Engineer: How does a small protein grip a surface that mixes exposed backbone and nonpolar patches with positively charged side chains? That is the problem at this site on an AMMECR1 domain-containing protein from Actinomycetota.

The target: MTAPAEEPSGPADYALSCVAACVTGEPAPRPPADLSCAPPAGCFVTLKKRGDLRGCIGTLEPCEASLGAEIARNARSSALRDPRFAPVARDELAALTCSVDVLGPSEPCALSDLDPAVYGVIVEAGARRGVLLPALAGVQTVSDQVDIARQKAGIPPGGSYELRRFRVIRYRQGDRLEAEGKQAHGAGVDG

The starting minibinder: MERFELPDGKAIVQIVADPRASRRLRRRARRLARRLLRFARRYGAPAQLVYHLEGDKIRTSYPI

This is the structural model for those sequences.
């Protein structure tokens, strides 16, 4: 079953089209209607090149008025503004793959409420904030997840901090935005 | 765009400023970046952030 002509792609396909546009100097394409109408949410756009990480930038709190606009923002950042990598070049575009993690609302929690396979974590102390997504390779315990997020936030050992947890839905190329009530828990969307 | 990093590349903070971002906002962003790098140096911690200076706000995005 083909999608309607005016809604050609889901989150990851739209993100990749935004990457192509910014790399080639073209305006960002208009988001499909369902992404334009979707409520604002933080998201992470992950780009890989032949299986290797090529860029991954995201936001915890939405900066834009809709999910579609947020994806476009983070796609551009992942392609051009990831400090670990040179900007994506035009000749790399055909080799890129993309996924988008859309964040559910965060909520305060205790250590006992965490599960690295299911929840991402935010560690905060004042303006200091660090984040880890759920289901990361090599992050198997709550202690490891929290310690890494704390370090990313710049919070010293023994420093005070607060915890929040959140779930994600992961969209790969070909995935459509899920209807309300179909969200997978924790480590994102089964595809 | 300003970049602050440790020699080993494990800690990087990038500031991406709207051209009209105020001097005060830029100074605040630089203080945050330098503080995070001092922490990363002291504790050998990974630290990677992008600060976007938009209007009168600093918005953070996270390399992961």
């Amino acid at each position: 079953m083909t999608a309607p002509a005016e809604e050609p792609s889901g989150p990851a396909d739209y993100a990749l089209s935004c990457v192509a546009a910014c790399v080639t100097g073209e305006p960002a394409p208009r988001p499909p209607a369902d992404l334009s109408c979707a409520p604002p949410a933080g998201c992470f756009v992950t780009l890989k090149k032949r299986g290797d990480l090529r860029g991954c930038i995201g936001t915890l709190e939405p900066c834009e008025a809709s999910l579609g606009a947020e994806i476009a923002r983070n796609a551009r950042s992942s392609a051009l503004r990831d400090p670990r990598f040179a900007p994506v070049a035009r000749d790399e575009l055909a080799a890129l793959t993309c996924s988008v993690d859309v964040l559910g609302p965060s909520e305060p929690c205790a250590l006992s409420d965490l599960d690295p396979a299911v929840y991402g974590v935010i560690v905060e102390a004042g303006a200091r904030r660090g984040v880890l997504l759920p289901a990361l390779a090599g992050v198997q315990t709550v202690s490891d997840q929290v310690d890494i997020a704390r370090q990313k936030a710049g919070i010293p050992p023994g420093g005070s901090y607060e915890l929040r947890r959140f779930r994600v839905i992961r969209y790969r190329q070909g995935d459509r935005l899920e209807a309300e009530g179909k969200q997978a828990h924790g480590a994102g969307v089964d595809g | 765009m300003e970049r602050f990093e440790l020699p080993d590349g494990k800690a990087i903070v990038q500031i991406v400023a709207d051209p009209r971002a105020s001097r005060r906002l830029r100074r605040r962003a630089r203080r945050l970046a330098r503080r995070l790098l001092r922490f990363a140096r002291r504790y050998g911690a990974p630290a990677q952030l992008v600060y976007h200076l938009e209007g009168d706000k600093i918005r953070t995005s996270y390399p992961i």

Analyst: The structures and effects on binding here are computed estimates, presumably reasonable but not measured. Each variant is built on and compared with the reference, the best design so far. Mutations are always in the binder.

Engineer: Take P63T. This proline, in the binder's fourth strand, rests against target I57 and P83.

Analyst: Predicted binding is essentially unchanged, so the start remains the reference. Threonine touches target P83 and R84, and its backbone hydrogen-bonds to K152. Binder I64 gains target L133 and L136 but loses a backbone hydrogen bond with C56, so the changes may cancel.

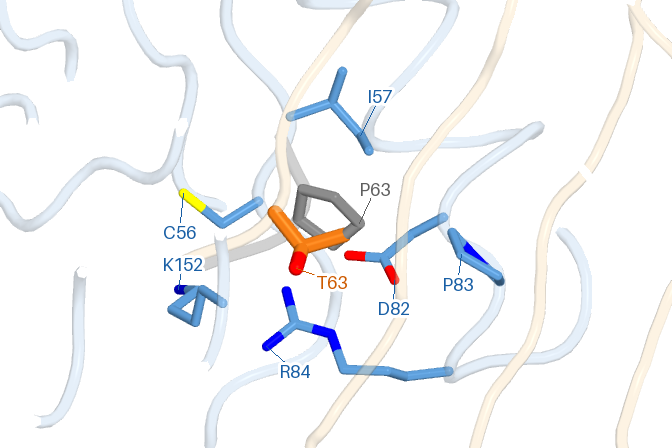
P63T with the old side chain gray, the new one orange, and target residues including I57, P83, R84 and K152 blue. Each close-up shows one of several predicted models, with close polar atoms joined by dashes; the description keeps to bonds found in a majority of the models.

Engineer: What about A47I+Q48Y, in the third strand? A47 has no steady partner, and Q48 lies against target R84.

Analyst: The pair is expected to enhance affinity and becomes the reference. I47 grazes target Q151 and K152, while Y48 keeps the R84 contact. An aromatic ring may suit arginine's flat charged group, but neither mutation can be credited alone.

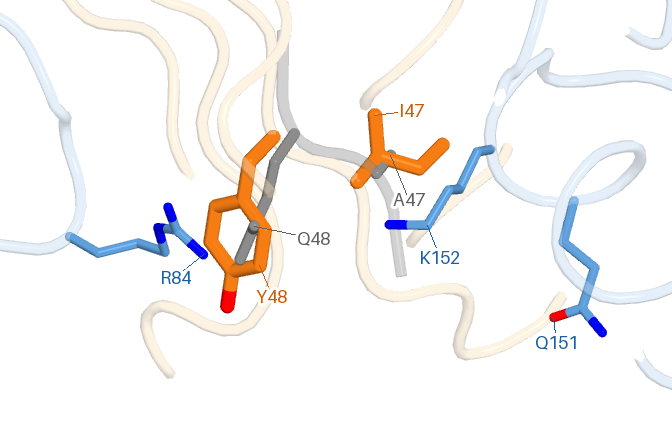
A47I+Q48Y beside target R84, Q151 and K152.

Engineer: And F39L+I47V? F39, on the binder's helix, covers target Q151, G154, I155 and P156, while I47 brushes Q151 and K152.

Analyst: The modelled interaction gets weaker. L39 meets target R128 instead, and V47 only skims Q151, K152 and G154. Losing the ring's broad coverage is a plausible cause, though valine may contribute.

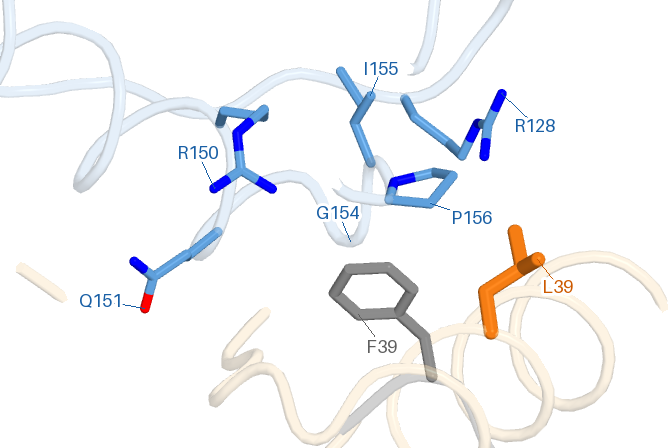
F39L near target R128, Q151, G154, I155 and P156.

Engineer: A45R changes a loop alanine that sits against target Q151. What follows?

Analyst: It is predicted to weaken binding greatly. Arginine touches target I148 and Q151 and hydrogen-bonds to the latter, so the contacts don't explain the loss. Its bulk or charge may be costly in this loop.

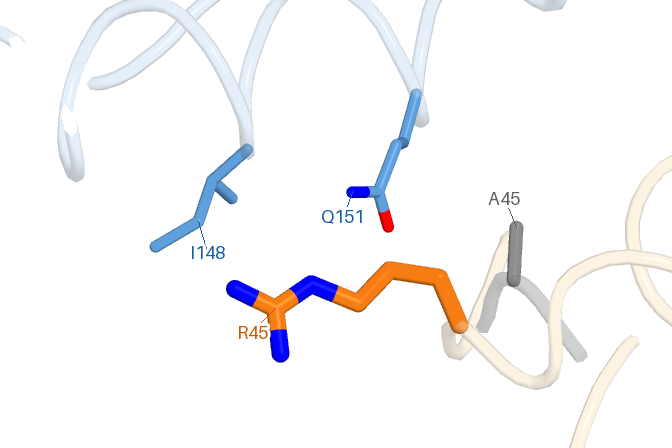
A45R with target I148 and Q151.

Engineer: How does R3M fare? In the first strand, R3 hydrogen-bonds to the backbone of target P83.

Analyst: The predicted effect is strongly negative, and the binder's placement becomes uncertain. Methionine's side chain cannot donate that hydrogen bond, which may be an anchor.

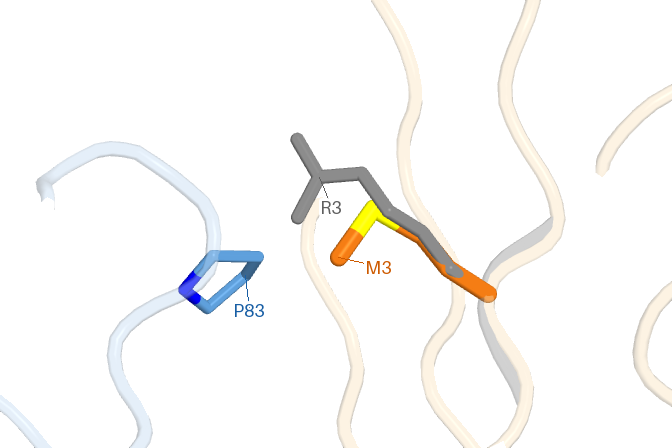
R3M near target P83, superimposed on the reference pose.

Engineer: R3I+I64L changes that same arginine and the terminal isoleucine, which touches target F44 and bonds through its backbone to C56 and R84.

Analyst: This is expected to reduce affinity sharply. No reliable arrangement emerges. Isoleucine also lacks arginine's hydrogen-bond donors, which could account for the result, so I64L's own effect is unknown.

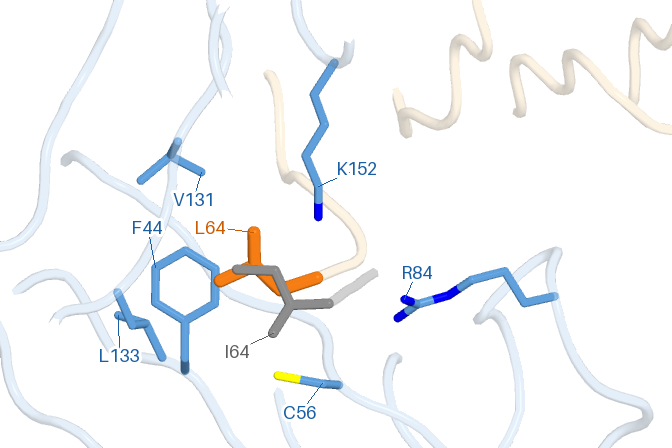
I64L among target F44, C56, R84, V131 and L133.

Engineer: Consider F39L+E54V. F39 covers the target patch around I155, and E54, in the third strand, forms a salt bridge with target R73.

Analyst: The modelled interaction gets much weaker, with no dependable geometry. The earlier F39L variant suffers less, suggesting that the salt bridge matters, although E54V isn't isolated.

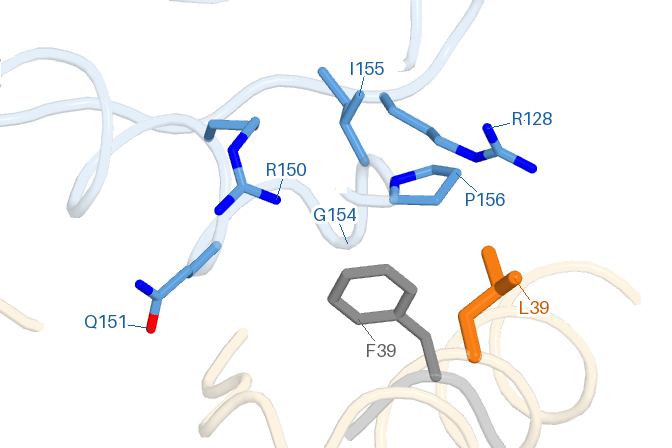
F39L alongside target R128, Q151, I155 and P156.

Engineer: What of Y48V+S61Q? Y48 lies on target R84, and S61, in the fourth strand, lightly touches I57, G58 and T59.

Analyst: The predicted effect is about neutral, and the reference stays. V48 still meets target R84, Q61 contacts I57 and hydrogen-bonds to N74 and S77, and binder P46 picks up Q151. These gains may offset losing the ring, or both mutations may matter little.

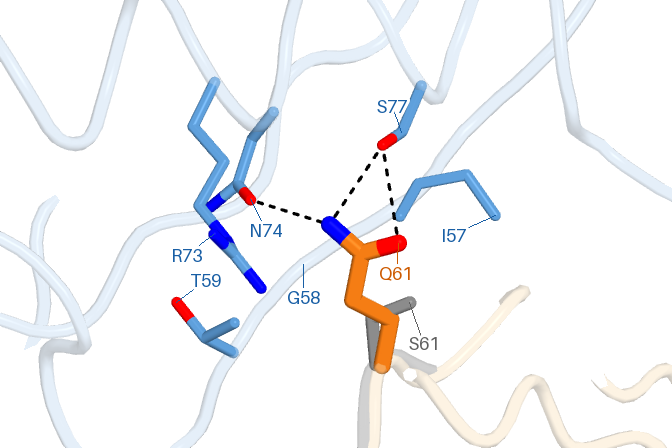
S61Q with target I57, G58, T59, N74 and S77.

Engineer: And I47E+R59F? I47 sits at the edge of target Q151 and K152, while R59, in the fourth strand, leans on target C63.

Analyst: Together they are predicted to weaken binding severely. The pose is too uncertain for reading contacts. Glutamate may be poorly accommodated where a nonpolar residue sits, or phenylalanine may be a poor substitute for flexible, charged arginine.

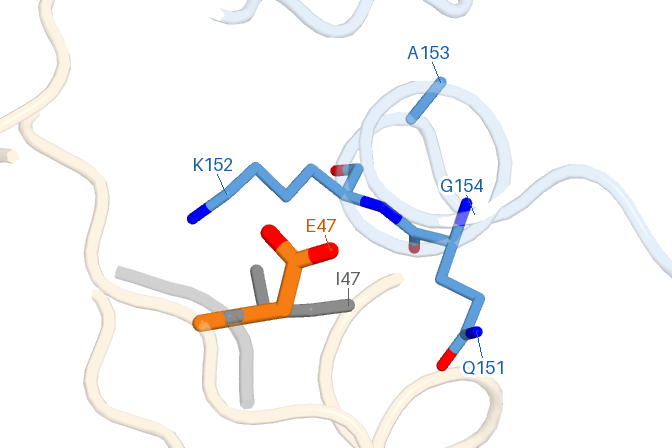
I47E overlaid on the reference pose, near target Q151, K152, A153 and G154.

Engineer: What does P63T do in the reference carrying A47I+Q48Y? The proline again touches target I57 and P83.

Analyst: Here it is predicted to strengthen binding greatly, and this variant becomes the reference. T63 contacts target R84, and its backbone hydrogen-bonds to K152, plausibly helped by an amide hydrogen that proline lacks. Binder I64 gains target L136 and loses its bond to C56. These changes resemble those in the neutral case, so they don't explain the difference. The benefit apparently depends on I47, Y48 or both.

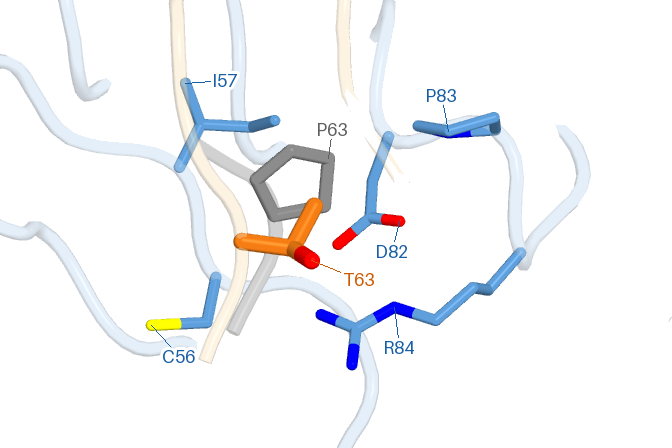
P63T amid target C56, I57, P83 and R84.

Engineer: Q14L+V16I alters the second strand. Q14 touches target P83 and hydrogen-bonds to the backbone of R81, which V16 also contacts.

Analyst: The modelled interaction gets stronger, so both mutations join the reference. L14 keeps the target P83 contact without the hydrogen bond, and I16 stays on R81. Added nonpolar surface may fit the proline ring and arginine's hydrocarbon stem, though the two contributions can't be separated.

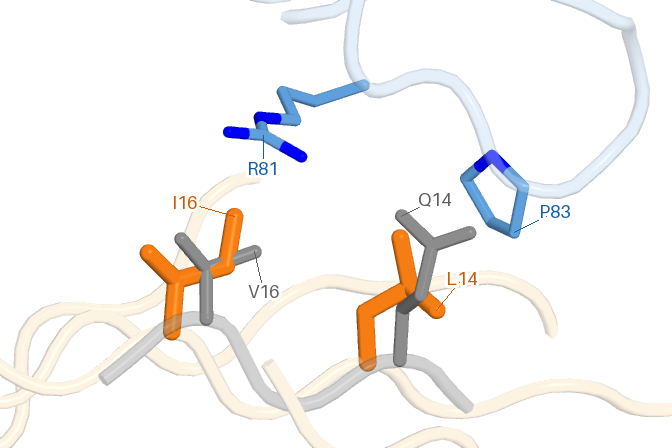
Q14L+V16I facing target R81 and P83.

Engineer: How about R3Q+L36Y? R3 bonds to the target's P83 backbone, and L36, on the helix, just reaches A153 and G154.

Analyst: The pair is expected to reduce affinity substantially. Y36 settles against target A153 and G154, hydrogen-bonding to the A153 backbone, and binder Y48 gains P83. But Q3 has no lasting contact. Glutamine may be too short to replace arginine, and tyrosine could carry its own cost.

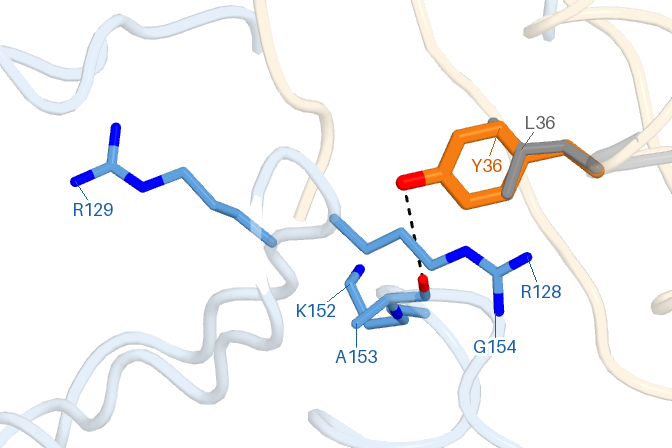
L36Y near target K152, A153 and G154.

Engineer: Take R28D+Y62R. Helix residue R28 has no steady partner. Y62, in the fourth strand, nestles against target F44, L60, R129 and V131 and pairs backbones with G58.

Analyst: The predicted effect is heavily negative, and the binder can't be placed reliably. Arginine probably suits this largely nonpolar patch poorly, especially beside positive R129, though aspartate could also unsettle the binder's helix.

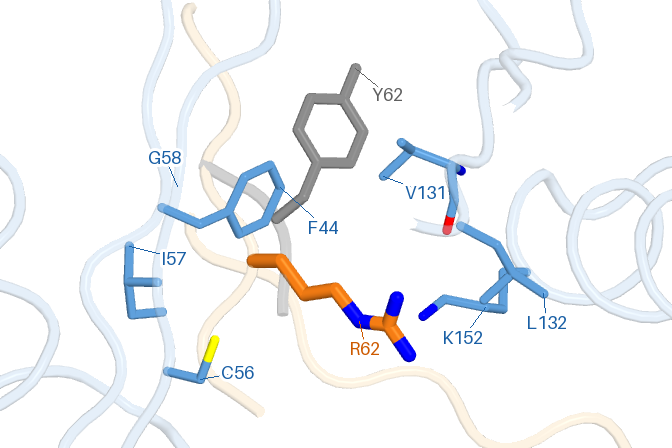
Y62R superimposed on the reference pose, with target F44, I57, G58 and V131.

Engineer: And R59L+Y62R, changing that tyrosine along with the arginine resting on target C63?

Analyst: This too is predicted to weaken binding greatly, leaving the pose unresolved. The shared Y62R is the likeliest cause, although it never appears alone.

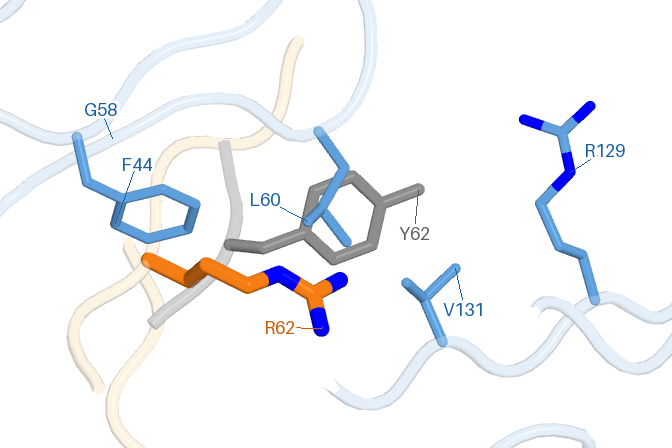
Y62R beside target F44, G58, L60, R129 and V131.

Engineer: What happens with F39Y+E54G? F39 lies across target Q151, G154, I155 and P156, and E54 pairs with R73.

Analyst: The modelled interaction gets far weaker. Y39 retains only target G154, and G54 makes no stable contact. The added hydroxyl may displace the ring, while glycine removes the salt bridge and may loosen the strand.

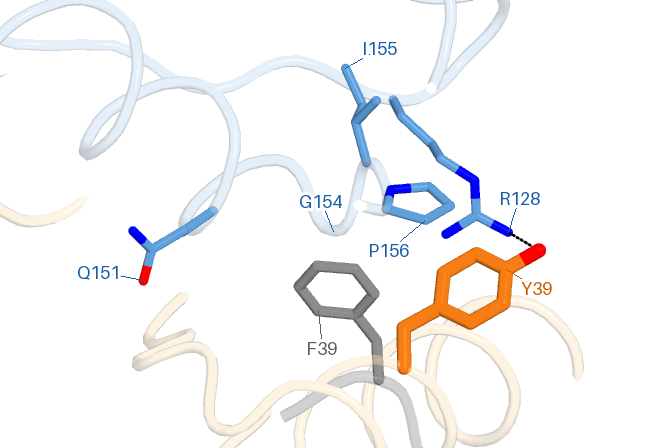
F39Y with target Q151, G154, I155 and P156.

Engineer: Which design comes out best overall?

Analyst: The one carrying Q14L+V16I+A47I+Q48Y+P63T. It has a confidently modelled interface and is predicted to bind far more strongly than the start.

Its sequence: MERFELPDGKAIVLIIADPRASRRLRRRARRLARRLLRFARRYGAPIYLVYHLEGDKIRTSYTI

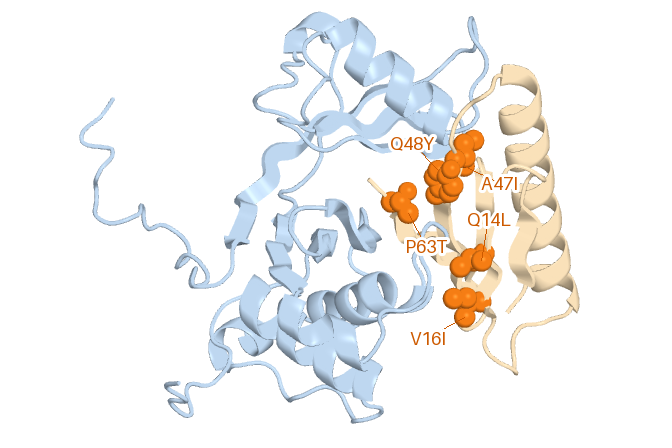
The whole final complex, with the target pale blue, the binder pale orange and side chains that differ from the start as orange spheres.

Engineer: So what does this target want from a binder?

Analyst: The predictions favor aromatic residues on two patches: binder F39 on target Q151 and G154 to P156, and binder Y62 on target F44, L60 and V131, with nonpolar I64 alongside. They also favor two polar links, from binder R3 to the target's P83 backbone and from binder E54 to target R73. Of these, only R3 is changed in isolation.

Nonpolar L14 and I16 are preferred against target P83 and R81, as are I47 and aromatic Y48 near target K152 and R84. With I47 and Y48 present, threonine is favored over proline at binder position 63.

The predictions argue against replacing binder R3, F39 or E54, and against arginine at 45. More tentatively, they disfavor arginine at 62 and glutamate at 47. Extra contacts alone don't ensure stronger predicted binding.